User: The target is an HTH marR-type domain-containing protein from the Rhizobium/Agrobacterium group.

Target sequence: MKANSSITSCNCFAIRQAARFVSQLYERHYAKAGITAAQFSLLVYIAEAEKAGMADIAEAMVMERTTLVRALKPLERDGYVVSEPEGKGSRKLLLTLPPKGLQKLNEAVECWHAAQAEYVALVGAQRADDLRQMLLAIPSGKAA

Starting minibinder: QRRRVSLEVADSPMAWFFDDQLDQVDRRNGGGDGEEARRKRRRILRAARRVMRRLRRAAAAEQ

The two are predicted to dock like this:
Amino acid sequence: MKANSSITSCNCFAIRQAARFVSQLYERHYAKAGITAAQFSLLVYIAEAEKAGMADIAEAMVMERTTLVRALKPLERDGYVVSEPEGKGSRKLLLTLPPKGLQKLNEAVECWHAAQAEYVALVGAQRADDLRQMLLAIPSGKAA
Amino acid sequence: QRRRVSLEVADSPMAWFFDDQLDQVDRRNGGGDGEEARRKRRRILRAARRVMRRLRRAAAAEQ
């Protein structure tokens, strides 16, 4: 085996390795709030959507209905998400974050800030900013 | 107190979420590039842009 076999000219490998490492770094911080990145994402969307229904959320987040129901179950069980009829007699249920859910969302945001700080401490503030700009330019959506 | 201040940084979990969705499409199709997979990727990318623009506008309006 050659020395520095961990050094590679493969851009795909380098990016995938970094992405895996950073994703795990962030997940460790979210775990302190007792939620996953996916749950954090759902709380964010529900808070912003201003009483979205199940079908609305599934469409916006490109989730199958059954997958969304399963993902929401623990959030509803723990009191972070509640459902209410859209109006009197309506079969459509709207999802919202009660105070407990908003509090959990804010806790998750603080975990995100802690993860950001750890990442910046690891790579340096300027390098973190430069790298982010370079990486976002690759799949920027303007080319897609 | 205010939800909007907390949401100024919310685009990170949303970007992660849609990236995870794209990864699922790739895994499910074994890396193939069939028409269904391409349609699903386009739908995910459009949804991601729509959601993230909405969140950024809401955060900017609070400023």

None of these binders has been made or tested, so all structures and binding effects are predictions.

If the binder edits Phe17Trp and Leu55Phe were adopted, would they be worth keeping for binding?

Advisor: Yes, predicted binding improves, and this candidate becomes the reference. In helix 1, Trp17 keeps phenylalanine's contacts with the target's Ser41, Met61 and Met63, reaches Ala38, and hydrogen-bonds to the Met61 backbone, as its indole NH allows. In helix 2, Phe55 adds the target's Tyr45 to leucine's contact with Glu48. The binder's Arg54 gains hydrogen bonds, while its Gln21 loses one. Both larger rings plausibly cover more surface, but neither can be credited separately.

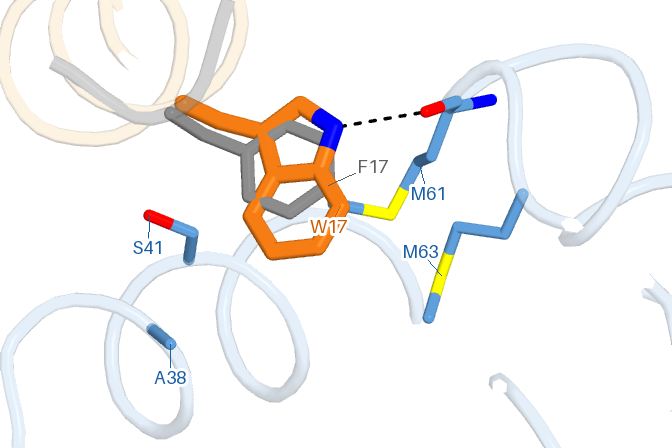
Phe17Trp, with the old side chain gray, the new one orange, and the target's Ala38, Ser41, Met61 and Met63 blue. Only one of the repeated predictions is pictured each time, with dashes for its possible hydrogen bonds; the text counts only contacts that most of the models share.

User: Is a candidate with Val5Arg and Trp16Phe predicted to bind more strongly than that reference?

Advisor: No, it appears to bind far more weakly. In the binder's opening loop, Val5 rests against the target's Glu48 and Leu105 and makes a backbone hydrogen bond to Glu48; arginine lies against His113 instead. In helix 1, Trp16 covers the target's Ala37 and Ala38, whereas phenylalanine only grazes Tyr30. Losing either nonpolar contact could be costly.

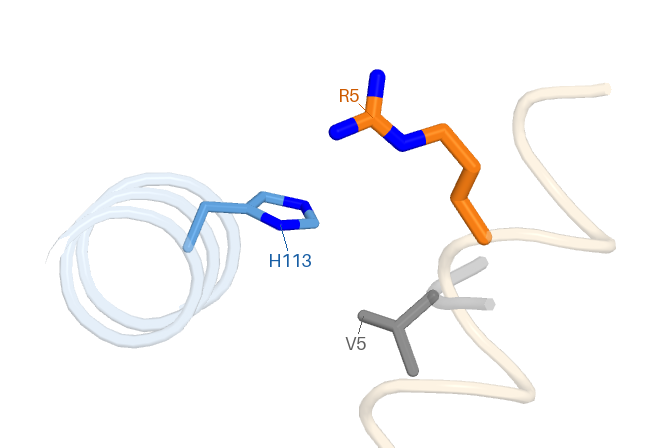
Val5Arg and the target's His113, with the old binder laid onto the new pose.

User: Claim: a candidate with Arg3Glu, Ala10Ser and Met14Tyr binds about as well as the reference. True or false?

Advisor: False; it is predicted to bind much worse, with no reliable placement on the target. The binder's Arg3 and Ala10 have only marginal contacts, but Met14 in helix 1 nestles against the target's Ser41, Val44 and Tyr45. A rigid ring may fit poorly where flexible methionine sits, though the other edits could contribute.

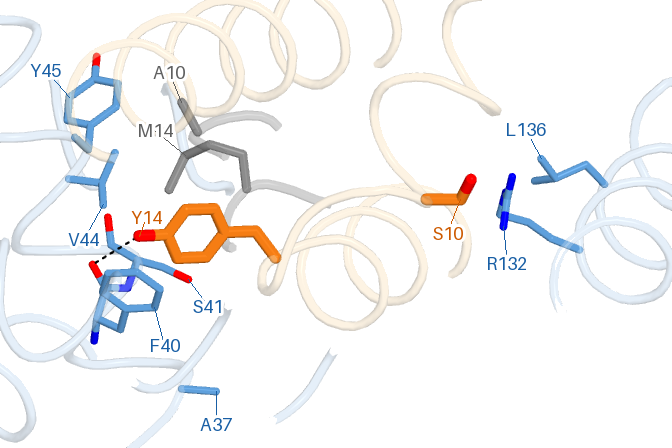
Met14Tyr and Ala10Ser, with target residues including Phe40, Ser41, Val44 and Tyr45.

User: Is it correct to say that Arg2Lys, Trp17Phe and Arg43Trp together outperform the reference?

Advisor: Incorrect; the candidate is predicted to underperform badly, and its pose is uncertain. Phe17 gives up the indole that reaches the target's Ala38 and bonds to the Met61 backbone. Yet the starting binder docks with Phe17, so that seems an incomplete explanation. The binder's Arg2 has no stable contact, and Arg43 in helix 2 only brushes the target's Val62, where tryptophan might be too bulky.

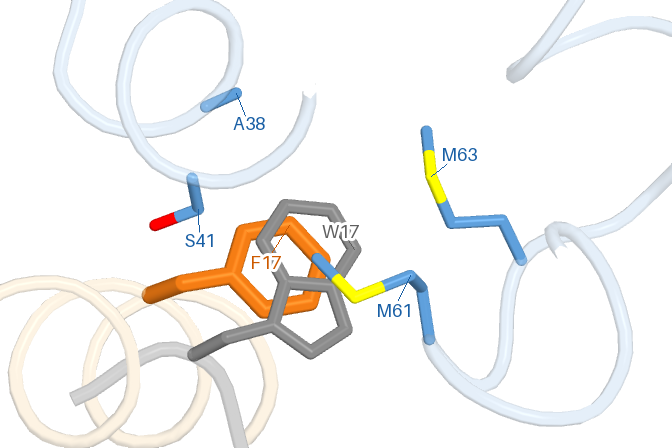
Trp17Phe beside the target's Ala38, Ser41, Met61 and Met63.

User: Will Phe18Leu and Phe55Glu let the binder engage the target more strongly?

Advisor: No, far less strongly by prediction, and no convincing complex emerges. In the reference, Phe18 in helix 1 leans on the target's Met61, and Phe55 on Tyr45 and Glu48. Both rings disappear, probably costing nonpolar contact, and glutamate could also repel Glu48.

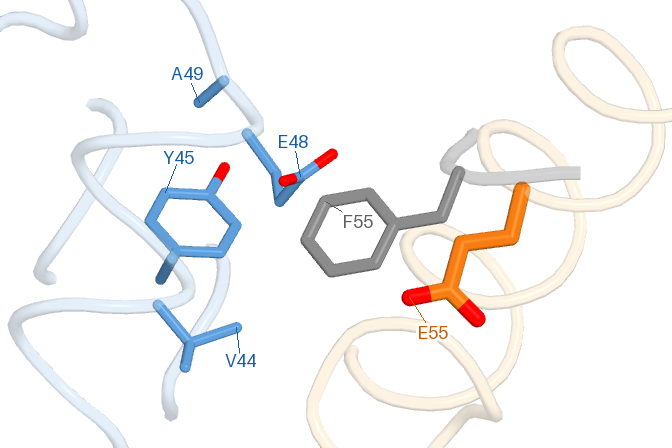
Phe55Glu, laid onto the earlier pose, near the target's Val44, Tyr45, Glu48 and Ala49.

User: Does a candidate with Arg2Ser, Arg3Glu and Phe55Val retain less affinity than the reference?

Advisor: Yes, it is predicted to retain much less. Neither new loop residue holds on to the target, though the arginines did little there. Val55 contacts the target's Val44 in place of Tyr45 and Glu48, the binder shifts, and its Arg54 loses a hydrogen bond to the Ala49 backbone. Valine may be too short to replace the ring, and the loop's lost positive charge may also matter.

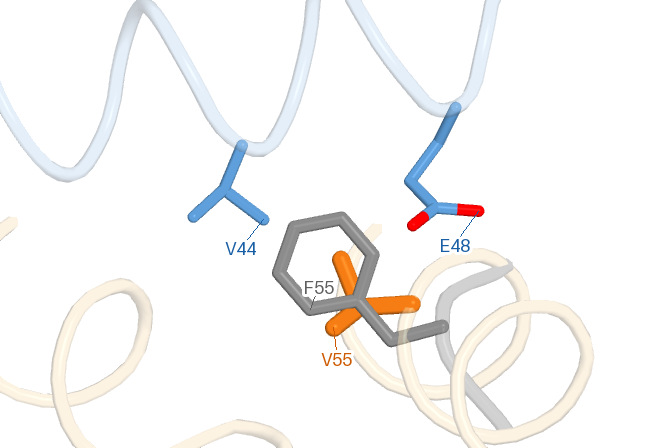
Phe55Val with the target's Val44 and Glu48, the old binder laid onto the new pose.

User: Would Trp17Thr and Phe18Asn be worth adopting?

Advisor: No, predicted binding declines steeply, leaving no dependable pose. These neighboring binder rings both contact the target's Met61, and Trp17 also reaches Met63. Small polar side chains would probably leave those greasy methionines poorly covered.

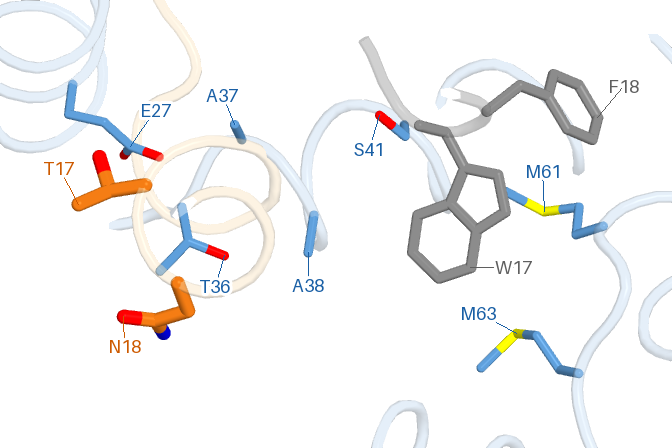
Trp17Thr and Phe18Asn, laid onto the earlier pose, with target residues including Ala38, Ser41, Met61 and Met63.

User: Are Val5His and Phe18Trp predicted to strengthen binding?

Advisor: No, binding appears much weaker, and the binder cannot be placed with confidence. Histidine puts a polar ring where valine meets the target's Leu105 and Glu48. Tryptophan keeps binder position 18 aromatic but may be too large beside the target's Met61. Either edit could be responsible.

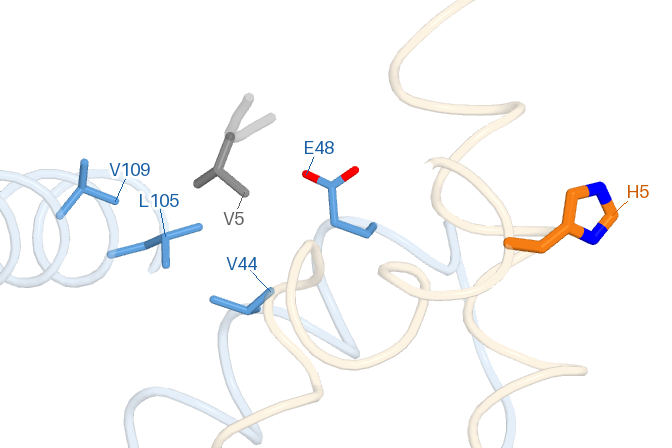
Val5His, laid onto the earlier pose, near the target's Val44, Glu48, Leu105 and Val109.

User: True or false: a candidate with Arg4Asn and Phe55Arg binds about equally to the reference?

Advisor: False; predicted binding is far worse, with no settled pose. The binder's Arg4 only skims the target's Glu48, so losing Phe55 is the likelier cause. Arginine might seem a good partner for Glu48, but candidates with either charge at binder position 55 fare poorly. That suggests nonpolar bulk against the target's Tyr45 matters more.

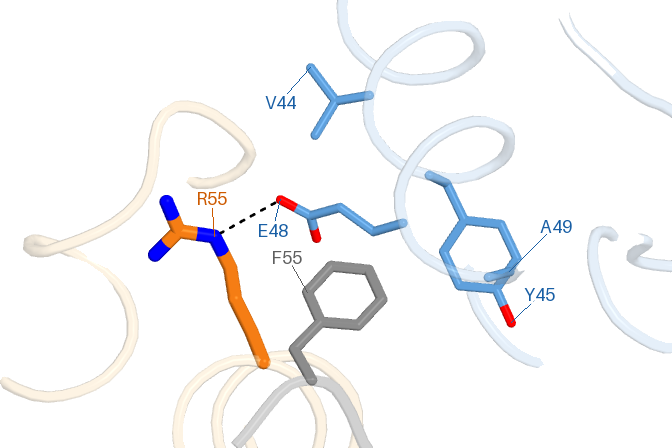
Phe55Arg beside the target's Val44, Tyr45, Glu48 and Ala49.

User: Is it fair to say that Arg4Tyr with Val5Thr outperforms the reference?

Advisor: No; predicted performance is on par, and the reference stays. Thr5, valine's polar counterpart, has no lasting contact with the target. Meanwhile, Tyr4 settles on the target's Leu105 and Val109, where arginine only brushed Glu48. One loop residue may be taking over its neighbor's job of covering this hydrophobic patch.

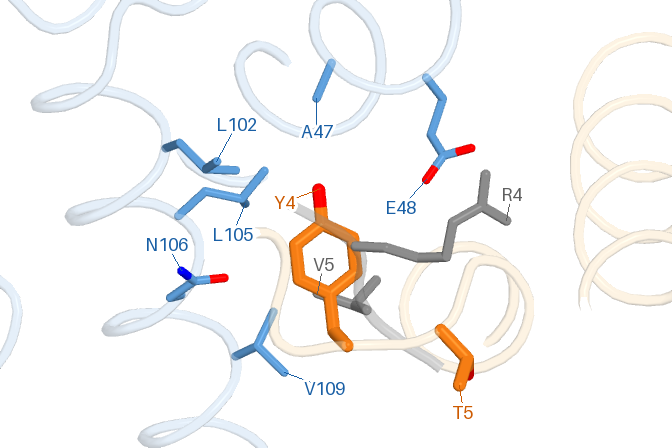
Arg4Tyr and Val5Thr near the target's Glu48, Leu105 and Val109, with the old binder laid onto the new pose.

User: Will Val9Arg and Arg43Gln make the binder engage more strongly?

Advisor: No, it is predicted to engage less strongly. Val9 in helix 1 sits against the target's Val109 and Trp112, while arginine leaves them and scarcely reaches His113. Gln43 makes fuller contact with the target's Val62 than arginine did, so the loss probably comes from putting a long, charged side chain at a nonpolar spot.

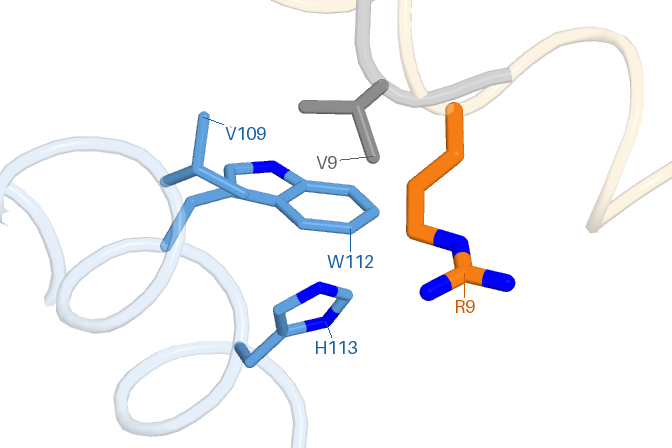
Val9Arg with the target's Val109, Trp112 and His113.

User: Does the candidate with Gln1Leu and Val9Leu retain less affinity?

Advisor: Yes, much less, according to the prediction. Binder position 1 stays free of the target either way. Leu9 keeps the target's Trp112 but trades Val109 for His113, and the binder's Val5 comes away from Glu48 and Leu105. Its Met14 and Phe55 gain contacts, apparently without compensating. Hydrophobicity alone seems insufficient at position 9, where extra length may displace the nearby loop.

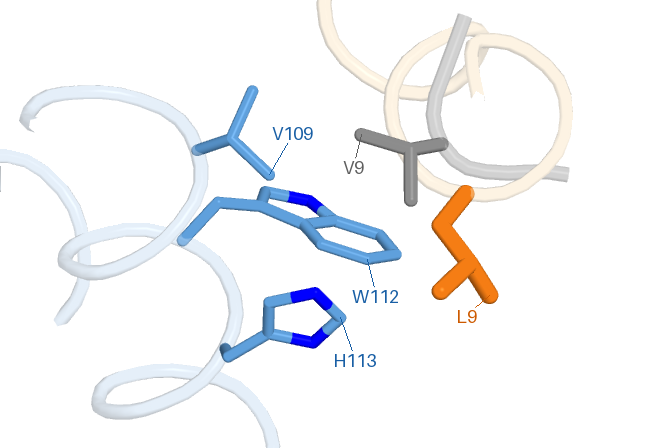
Val9Leu with the target's Val109, Trp112 and His113.

User: If Arg3Lys, Val9Phe and Phe18Arg were adopted, would they be worth keeping?

Advisor: No, predicted binding falls sharply, and no trustworthy pose is found. Lys3 is a conservative change at a marginal contact. Phe9 may crowd the target's Val109 and Trp112, and Arg18 puts a charge where a ring meets its Met61, but their effects cannot be separated.

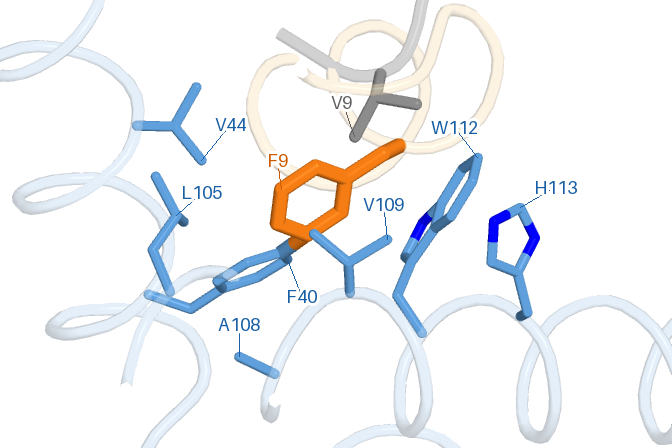
Val9Phe among target residues including Phe40, Val44, Val109 and Trp112.

User: Is a candidate with Val5Ile and Val9Ala predicted to bind more strongly?

Advisor: Yes, it appears to, and it becomes the reference. Ile5 lies against the target's Val44 and Val109, instead of valine's Glu48 and Leu105. Ala9, though smaller, still contacts the target's Val109 and Trp112. Isoleucine's extra carbon may fill the hydrophobic patch better while alanine leaves it room, although neither edit is isolated.

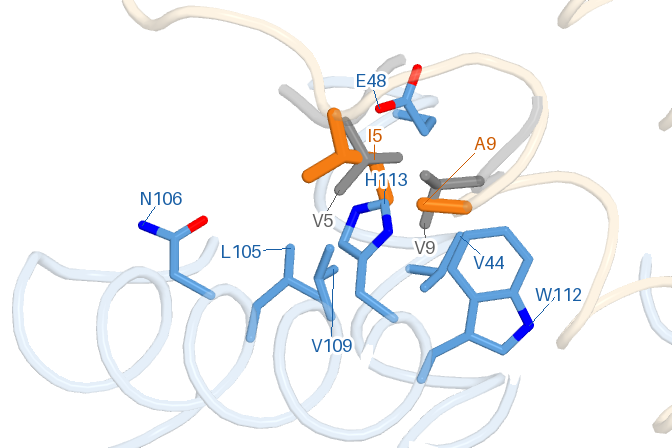
Val5Ile and Val9Ala with target residues including Val44, Leu105, Val109 and Trp112.

User: Claim: adding Arg2Met and Phe18Pro leaves binding about equal to this reference. True or false?

Advisor: False; the candidate is predicted to bind far worse and has no clear docking position. The binder's Arg2 only grazes the target's Leu102. Proline is the stronger suspect, since it removes the ring against the target's Met61 and, lacking a backbone NH, could disrupt helix 1.

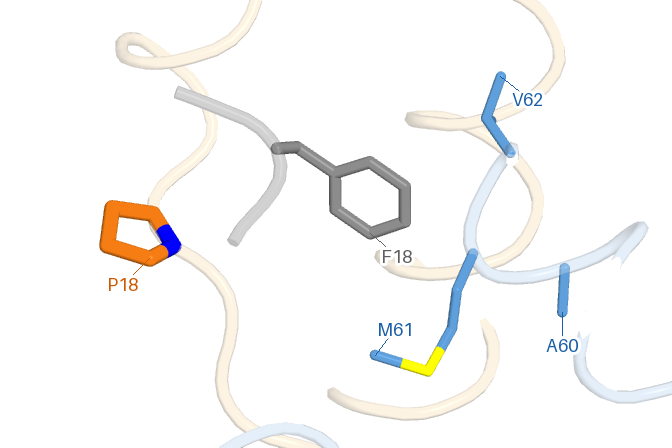
Phe18Pro, laid onto the earlier pose, beside the target's Ala60, Met61 and Val62.

User: Is it correct that Arg2Tyr, Pro13Ala and Trp17Tyr together outperform the reference?

Advisor: Incorrect; they are predicted to be on par, so the edits are not kept. Tyr2 gains contact with the target's Ala47 and Leu102 and a hydrogen bond to Glu48, which also forms a salt bridge with the binder's Arg4. In helix 1, Ala13 loses proline's packing against the target's Ser41 but keeps Phe40, Val44 and the backbone hydrogen bond to Ser41. Tyr17 preserves tryptophan's contacts except Ala38, including the bond to the Met61 backbone. Gains and losses may cancel.

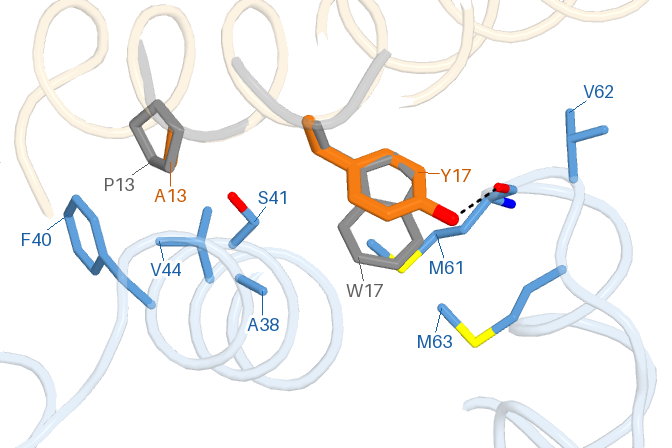
Trp17Tyr and Pro13Ala with target residues including Phe40, Ser41, Val44, Met61 and Met63.

User: Will Met14Leu, Trp17Ile and Lys40Tyr give stronger engagement?

Advisor: No, the prediction is for much weaker engagement, without a credible pose. The binder's Lys40 in helix 2 has no regular partner on the target. Branched Leu14 may fit less well than methionine against the target's Ser41, Val44 and Tyr45, while Ile17 lacks both the broad ring and the donor for the Met61 backbone.

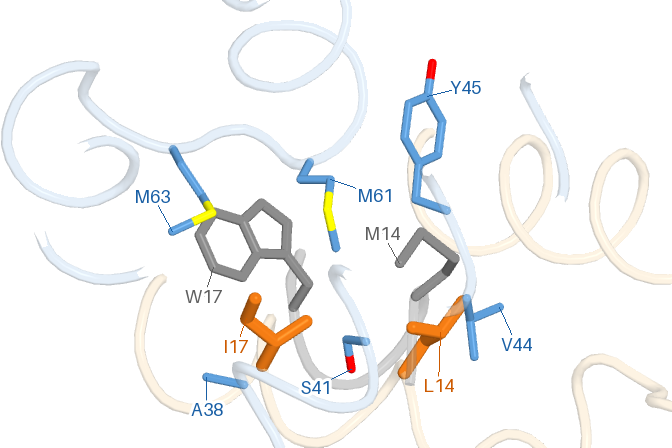
Trp17Ile and Met14Leu with the target's Ala38, Ser41, Val44, Tyr45, Met61 and Met63.

User: Does a candidate with Ala9Val, Pro13Ala and Arg54Asn retain less affinity than the reference?

Advisor: No, it is predicted to hold more, and it becomes the reference. Val9 contacts the target's Val109 and Trp112, as alanine did. Ala13 again keeps Phe40, Val44 and the backbone bond to Ser41, and the binder's Ile5 gains contact with Glu48. In helix 2, Asn54 gives up arginine's hydrogen bond to the target's Tyr45 and its contact with Ala49, so those appear dispensable. The contacts do not readily explain the improvement.

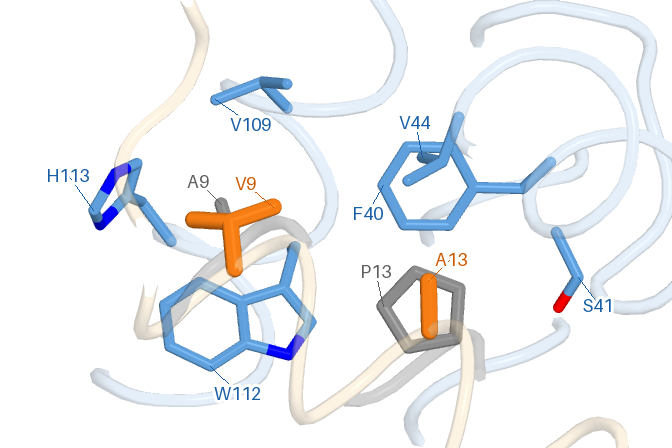
Pro13Ala and Ala9Val with target residues including Phe40, Ser41, Val44, Val109 and Trp112.

User: Which design is best overall?

Advisor: This last candidate, predicted to bind far better than the start, with a confidently modelled interface. It carries Val5Ile, Pro13Ala, Phe17Trp, Arg54Asn and Leu55Phe.

Final sequence: QRRRISLEVADSAMAWWFDDQLDQVDRRNGGGDGEEARRKRRRILRAARRVMRNFRRAAAAEQ

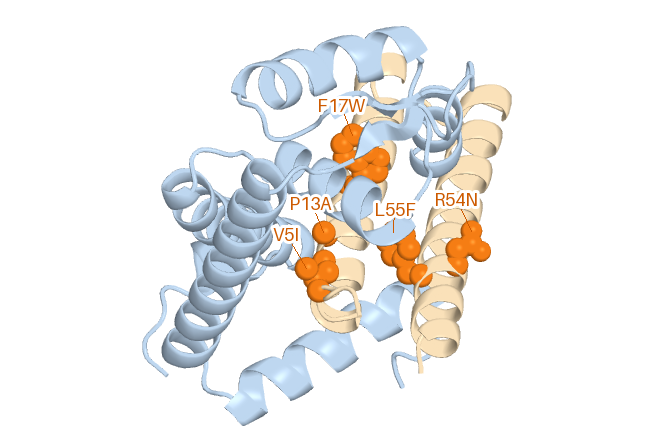
The final complex, with the target pale blue, the binder pale orange, and side chains that differ from the start as orange spheres.

User: What does this target want from a binder?

Advisor: The predictions favor a mostly nonpolar face on helix 1, supported by the opening loop and helix 2, though the edits come in groups and single-position preferences are inferences.

Binder position 17 favors a large ring that can hydrogen-bond to the target's Met61 backbone: tryptophan, or possibly tyrosine. Around it, Trp16 covers the target's Ala37 and Ala38, Phe18 meets Met61, and Met14 fits against Ser41, Val44 and Tyr45. Every candidate replacing one of those three fares far worse.

Compact side chains suit binder position 13, alanine or proline against the target's Phe40 and Val44, and position 9, valine or alanine against Val109 and Trp112. The loop favors isoleucine at position 5, by the target's Val44 and Leu105, and helix 2 favors phenylalanine at 55, against Tyr45 and Glu48.

The predictions argue against anything longer than valine at binder position 9, charges at 5, 18 or 55, small or aliphatic replacements for Trp17, and proline in place of Phe18.